Client: The target is a RidA family protein from the Burkholderia cepacia complex: MGYARGKRVGNHVFIAGCVASDGSAEVIGSNAYDQTRFIIDKIERYLNELGAELDDVVSTTTHLTGFDHFDGYCRAFSERFGEIRPVNTTVAVASLVDPGHFVEITAIAIVDD

The starting design is an 83-residue minibinder: MLEELKEKFRENPSPRSFNYAVGRIQSYAEENGLSEEELKEMLYEMAEVAKETGVIEEIYEKYKRKGGEINKIVHKFLEELMQ

In silico complex, binder last:
């Protein structure tokens, strides 16, 4: 596919939707809490490689495969974003690409300087 | 790969350049299937360079507030090297 995992244009950094995958066929984490923790670590890594950090995130969009996953997702999200407080949209979708993934998060960061 | 990251960091030591190196090490470990032990060894070597360059305290202050598994490992290494 012809897309980048992250892209920086000036001070704006865009992170493609991340799911809990390390490049293997396996889903990392059996619940939304563990998947979200992995996803946020992955987003942070991509931000760091583009000269940004998690504190620079201003906007996130979250796709869940059902609101049964909401509480686990929120706990993990709050552990990392509770003080950063990006704006967020969270919706339930019919499916993600692999049925084992419950959570997908995309992020936008803005870097001063 | 690691030696290039160390040298790039030495040229411009800062918390952001350290974060870049940590991110690159993680991506390298994933792309090459490195063990957790091998990943930790590379992270420790980067923390040693942070000590060499005199910015370790500034980096430590940022890392002690970060969540996440890898960040906690780096925080521990920075703390050990500052003692």

How does it sit?

Consultant: All structures and binding effects here are model predictions, so experiments might show something different. The binder's second helix lies along target Arg45, Asn48 and Glu49. On that helix, Arg16 forms salt bridges with target Glu53 and Asp56 and hydrogen-bonds to the backbone of Gly51. Binder Lys62 and Lys66, on helix 4, also pair with Glu53, while binder Gly67 and Asn71 hydrogen-bond to target Arg80 and Glu44, respectively. Each candidate is compared with its parent, the best design so far.

Client: What happens with Gln26 to Asn, Glu30 to Asp and Glu69 to Asp in the binder?

Consultant: They are expected to hurt badly, leaving no reliable binding pose. In the parent, Gln26 rests against target Arg45, Glu30 pairs with that arginine, and Glu69 grazes target Asp41. Each side chain loses a carbon, so lost reach is plausible, though no single mutation can be blamed.

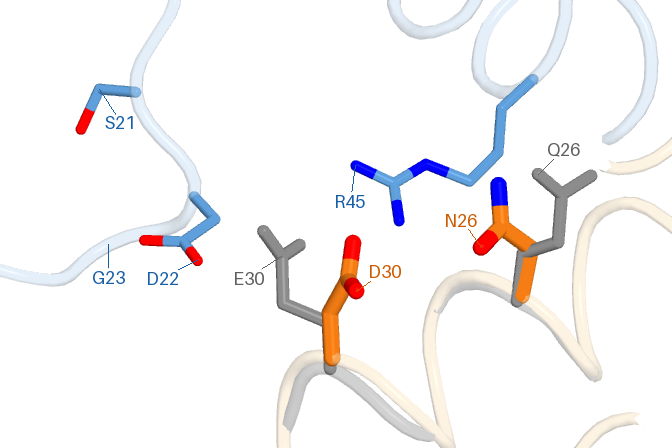
Glu30 to Asp and Gln26 to Asn on the parent's pose near target Asp22 and Arg45, with old side chains gray, new ones orange and target residues blue. Throughout, dashed lines are the polar contacts of just the one model drawn; some don't hold up in repeat predictions, and the text doesn't count them.

Client: And Tyr20 to Phe with Ser27 to Asp?

Consultant: That comes out far behind in the prediction. Phe20 lies against target Glu49, as the tyrosine does. Ser27 hydrogen-bonds to Glu49, whereas Asp27 puts a negative charge beside it. That repulsion may outweigh the aspartate's new salt bridges with target Arg5 and Arg45.

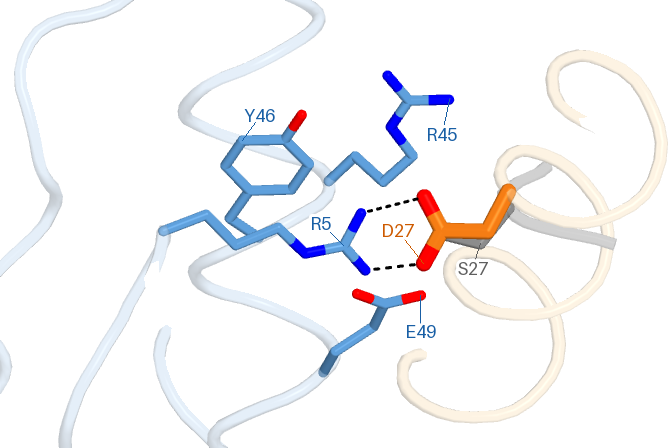
Ser27 to Asp among target Arg5, Arg45, Tyr46 and Glu49.

Client: How about Arg24 to Glu and Lys66 to Arg?

Consultant: The pair is expected to hurt greatly, and its placement is uncertain. Lys66 to Arg keeps a positive charge for target Glu53. Arg24 to Glu turns a salt-bridge partner of target Glu49 into a like charge, making it the likelier culprit.

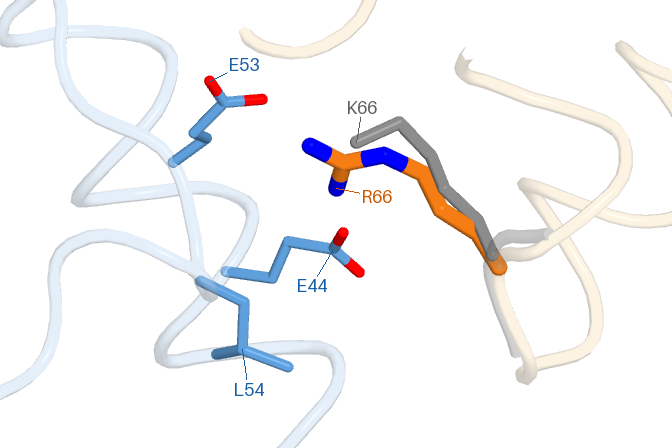
Lys66 to Arg on the parent's pose, near target Glu44 and Glu53.

Client: What about Asn19 to Ser with Tyr20 to Phe?

Consultant: This candidate comes out ahead in the prediction and becomes the parent. Both positions keep their partners, target Asn48 and Glu49 respectively, while binder Lys66 gains a salt bridge to target Glu44 and a backbone hydrogen bond with Arg80. The smaller serine may let the binder settle differently. Phe20's presence here also points to Asp27 as the earlier problem.

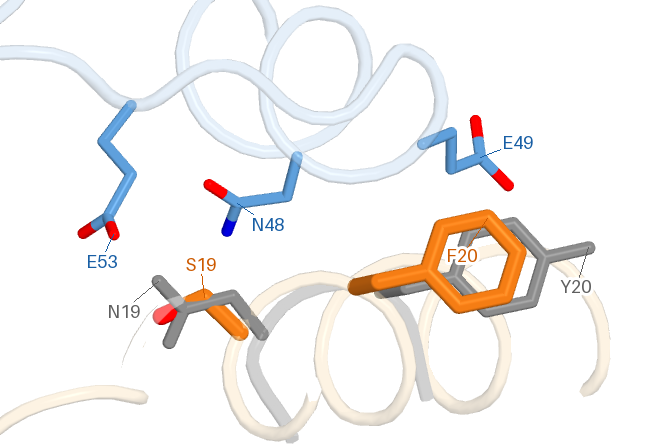
Asn19 to Ser and Tyr20 to Phe beside target Asn48, Glu49 and Glu53.

Client: And Glu11 to Lys, Phe20 back to Tyr, and Glu30 to Leu?

Consultant: Together they are expected to help, so this is the new parent. Position 11 has no lasting target contact, and either ring at 20 meets target Glu49. Leu30 gives up a salt bridge to target Arg45 and leans on it instead. That may work because arginine has a greasy stem, and leucine also removes a negative charge near target Asp22. Binder Ser27 gains a hydrogen bond to Arg45, and binder Arg16 and Lys62 nestle against target Asp113 and Glu53, although Arg24 loses its salt bridge. The mutations share the credit.

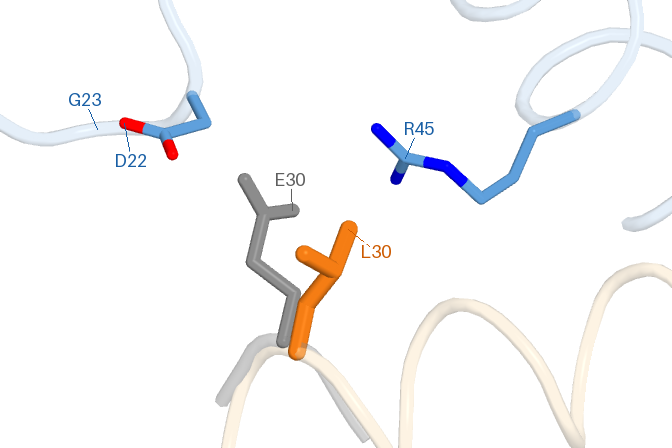
Glu30 to Leu near target Asp22, Gly23 and Arg45.

Client: What do Ser17 to Asn, Ile59 to Val and Lys76 to Glu do?

Consultant: The prediction is about level, and the parent stays. None of these positions touches the target consistently, before or after.

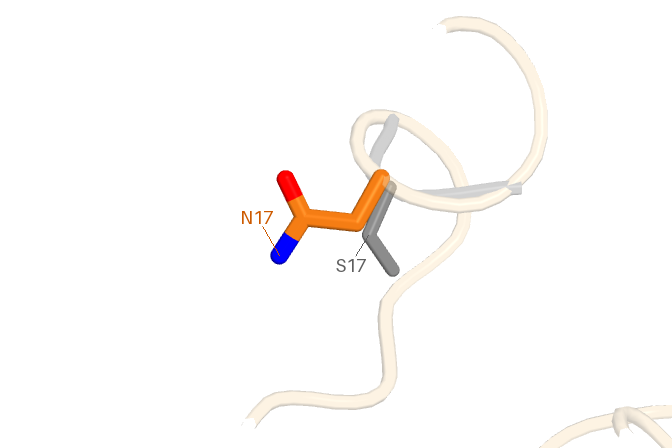
Ser17 to Asn, with no target residue close enough to show.

Client: Suppose Ser17 to Asn and Lys76 to Glu come with Ile73 to Ser?

Consultant: That is expected to hurt severely, with no dependable pose. These positions lie off the interface, so contacts don't explain it. The first two mutations appear in the level candidate, which casts suspicion on Ser73. Losing a large hydrophobic side chain from helix 5 might loosen the binder's fold.

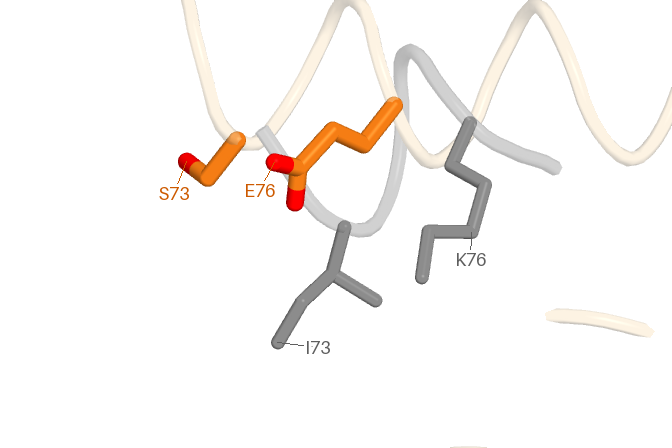
Ile73 to Ser and Lys76 to Glu on the parent's pose, with no target residue nearby.

Client: How do Ser27 to Gln, Leu30 to Tyr and Gly68 to Glu fare?

Consultant: They come out far behind in the prediction, without a convincing docked position. The parent's small Ser27 hydrogen-bonds to target Arg45 and Glu49, Leu30 covers Arg45, and the loop residue Gly68 skims target Asp41 and Arg80. All the replacements are bigger, so crowding is a reasonable guess.

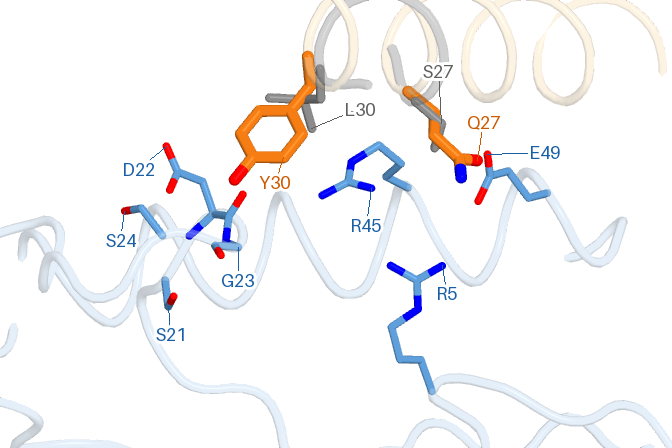
Ser27 to Gln and Leu30 to Tyr on the parent's pose, near target Asp22, Arg45 and Glu49.

Client: And Ile59 to Val with Ile73 to Ser?

Consultant: This is expected to hurt, though less drastically. Neither position holds the target, yet binder Arg16 stops resting on target Asp113 and Leu30 slips off Arg45. With Val59 seemingly tolerated earlier, Ser73 may be disturbing the interface indirectly.

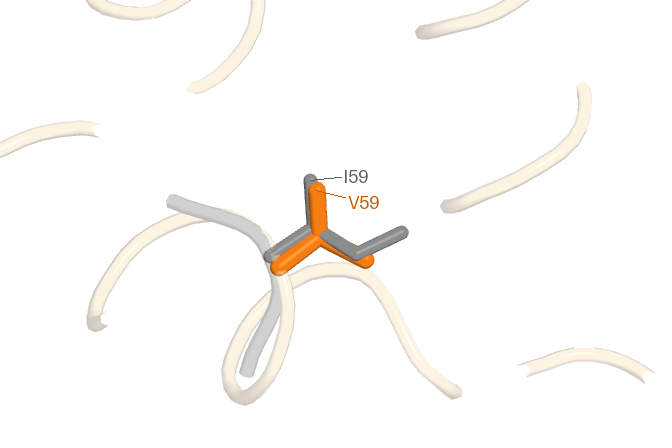
Ile59 to Val, with no target residue in range.

Client: What about Pro15 to Arg and Ser19 to His?

Consultant: The prediction puts them far behind. Pro15 only brushes target Glu53, whereas Arg15 forms salt bridges with Glu53 and Asp113. His19 keeps the hydrogen bond that this parent's Ser19 makes to Glu53 and also touches target Asn48. Further salt bridges appear elsewhere, but binder Ser27 and Leu30 both lose target Arg45. Perhaps bulk at one end of helix 2 shifts the other end, costing more than the new pairs supply.

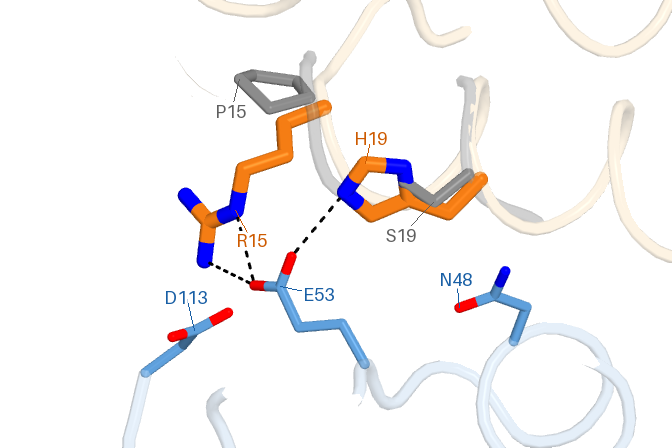
Ser19 to His and Pro15 to Arg beside target Asn48, Glu53 and Asp113.

Client: And Arg16 to Asn, Gln26 to Leu and Lys62 to Arg?

Consultant: These are expected to hurt heavily, and no trustworthy pose emerges. The parent's Arg16 reaches target Glu53, Asp56, Asp113 and the Gly51 backbone, a network that short, neutral asparagine is unlikely to sustain. The other mutations alter partners of target Arg45 and Glu53, so they may contribute.

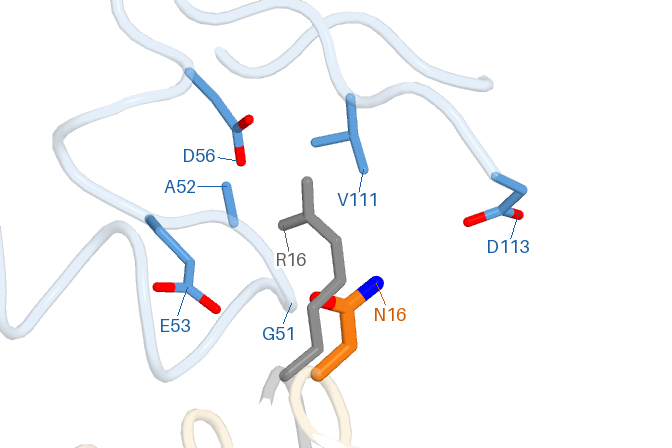
Arg16 to Asn near target Gly51, Glu53, Asp56 and Asp113.

Client: How does Leu30 to Ala with Glu69 to Asp do?

Consultant: It comes out well behind in the prediction, by a large margin. Asp69 retains the salt bridge that this parent's Glu69 makes to target Arg37, but Ala30 hardly reaches Arg45. Binder Ser19 loses its hydrogen bond to target Glu53, and Gly67 its bond to Arg80. The shorter side chains may be unsettling the wider fit.

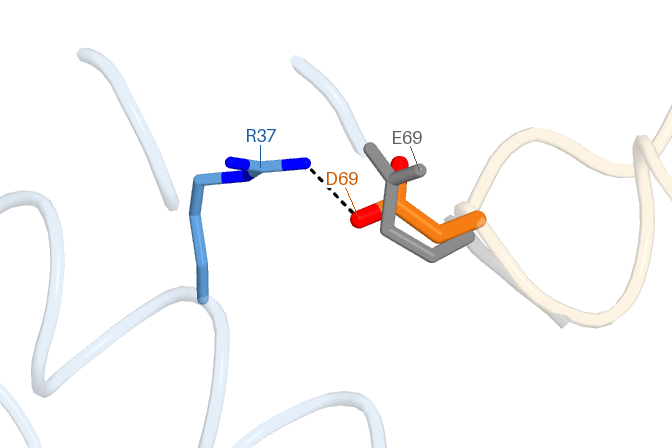
Glu69 to Asp beside target Arg37.

Client: What of Arg16 to Gln, Ser19 to Thr and Glu69 to Ala?

Consultant: The set is expected to hurt a great deal, and the pose is unresolved. It removes the charges that pair with the target's acidic cluster and with its Arg37, and adds a branch beside its Glu53. Any of these could matter.

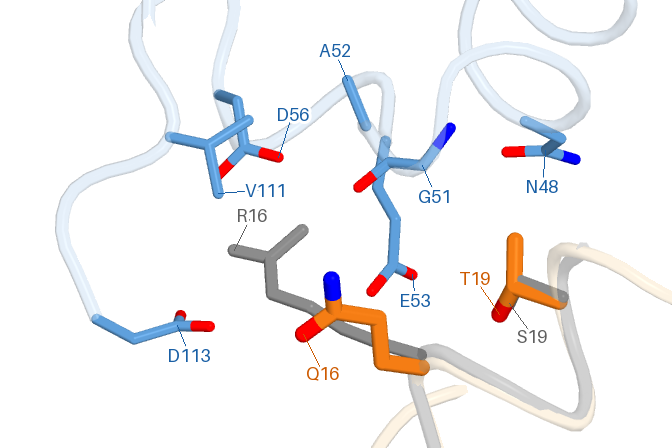
Arg16 to Gln and Ser19 to Thr on the parent's pose, near target Asn48, Glu53, Asp56 and Asp113.

Client: And Glu31 to Arg, Glu69 to Ser and Ile73 to Ser?

Consultant: They come out far behind in the prediction, with no settled placement. Glu31 has no regular target partner. Serine at 69 cannot form the salt bridge to target Arg37, and Ser73 is already suspect.

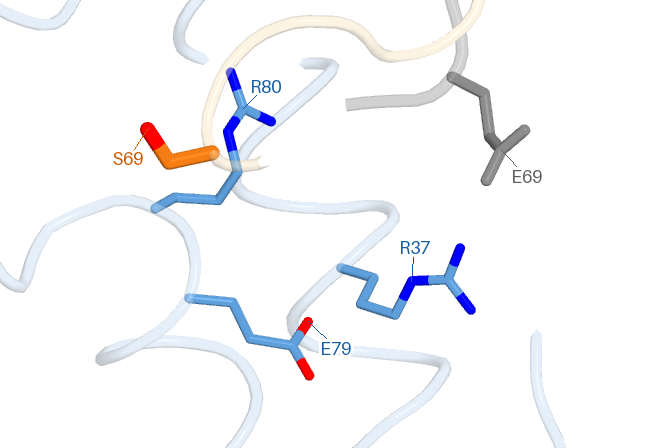
Glu69 to Ser on the parent's pose, near target Arg37, Glu79 and Arg80.

Client: What happens with Gln26 to Phe and Gly68 to Ala?

Consultant: That is expected to hurt sharply, leaving the binding position in doubt. A rigid ring may not fit against target Arg45 as flexible glutamine does. Alternatively, the loop may need glycine, which adopts backbone angles that even alanine resists.

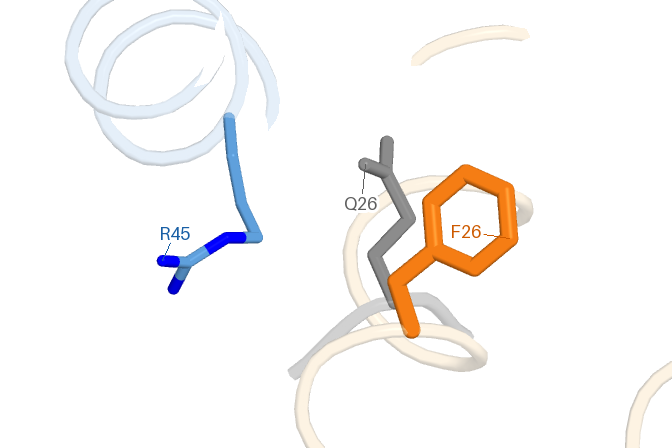
Gln26 to Phe on the parent's pose, beside target Arg45.

Client: How about Tyr20 to Trp and Gly23 to Ser?

Consultant: They come out a long way behind in the prediction. Trp20 still lies on target Glu49, and Ser23 presses against target Arg45 and Asn48, which glycine only skims. Meanwhile, binder Arg16 loses its salt bridge to Glu53, Arg24 leaves Glu49, and Ser27 loses Arg45. The added bulk may wedge the helices apart.

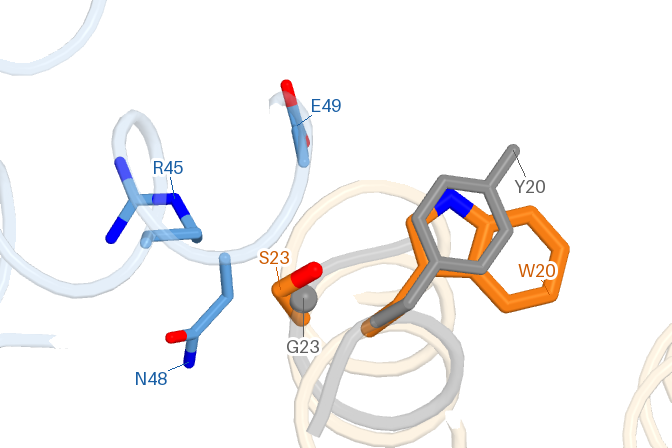
Gly23 to Ser and Tyr20 to Trp against target Arg45, Asn48 and Glu49.

Client: And Arg16 to His with Leu30 to Asp?

Consultant: This is expected to hurt greatly, and no firm pose is found. Histidine is shorter than arginine and mostly uncharged, probably a poor match for the target's acidic cluster. Asp30 replaces the nonpolar contact on target Arg45 with a short acid near target Asp22.

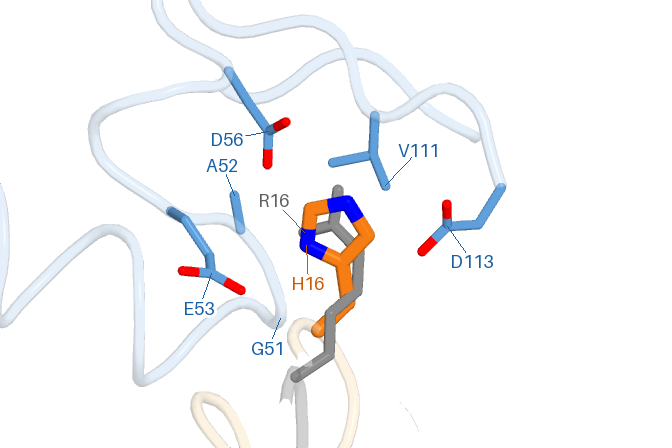
Arg16 to His near target Gly51, Glu53, Asp56 and Asp113.

Client: What about Pro15 to Thr, Arg16 to Met and Gly68 to Gln?

Consultant: The prediction leaves them far behind, with no credible pose. Methionine is long, but lacks arginine's charge and hydrogen-bond donors for target Glu53, Asp56 and Asp113. Replacing the proline and glycine, which only graze the target, could also alter the backbone.

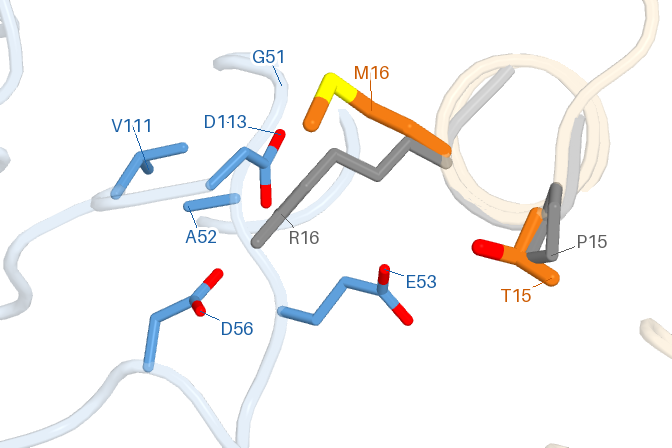
Arg16 to Met and Pro15 to Thr on the parent's pose, near target Glu53, Asp56 and Asp113.

Client: Which design is best overall?

Consultant: The one carrying Glu11 to Lys, Asn19 to Ser and Glu30 to Leu, with Tyr20 restored. It comes out far ahead of the start in the prediction, with a confidently modelled interface.

Its sequence is: MLEELKEKFRKNPSPRSFSYAVGRIQSYALENGLSEEELKEMLYEMAEVAKETGVIEEIYEKYKRKGGEINKIVHKFLEELMQ

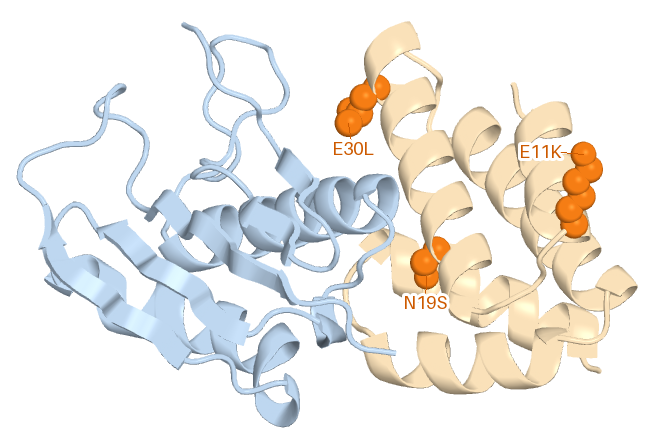
The final complex, with the target pale blue, the binder pale orange and side chains that differ from the start as orange spheres.

Client: So what does this target want from a binder?

Consultant: The predictions favor arginine at binder position 16, facing target Glu53, Asp56 and Asp113, with Ser19, Lys62 and Lys66 also engaging Glu53. Along helix 2, they favor tyrosine or phenylalanine at 20 and arginine at 24 against target Glu49, a small Ser27 linking Glu49 to Arg45, and Gln26 and Leu30 against Arg45. Binder Gly67, Glu69 and Asn71 supply polar partners for target Arg80, Arg37 and Glu44, respectively.

They disfavor acids beside target Glu49, extra bulk at binder positions 19, 23 and 27, and replacing Arg16, Gly68 or Ile73. Since mutations always come in groups, these preferences are inferences, but they suggest that preserving the fit of helix 2 matters more than adding salt bridges.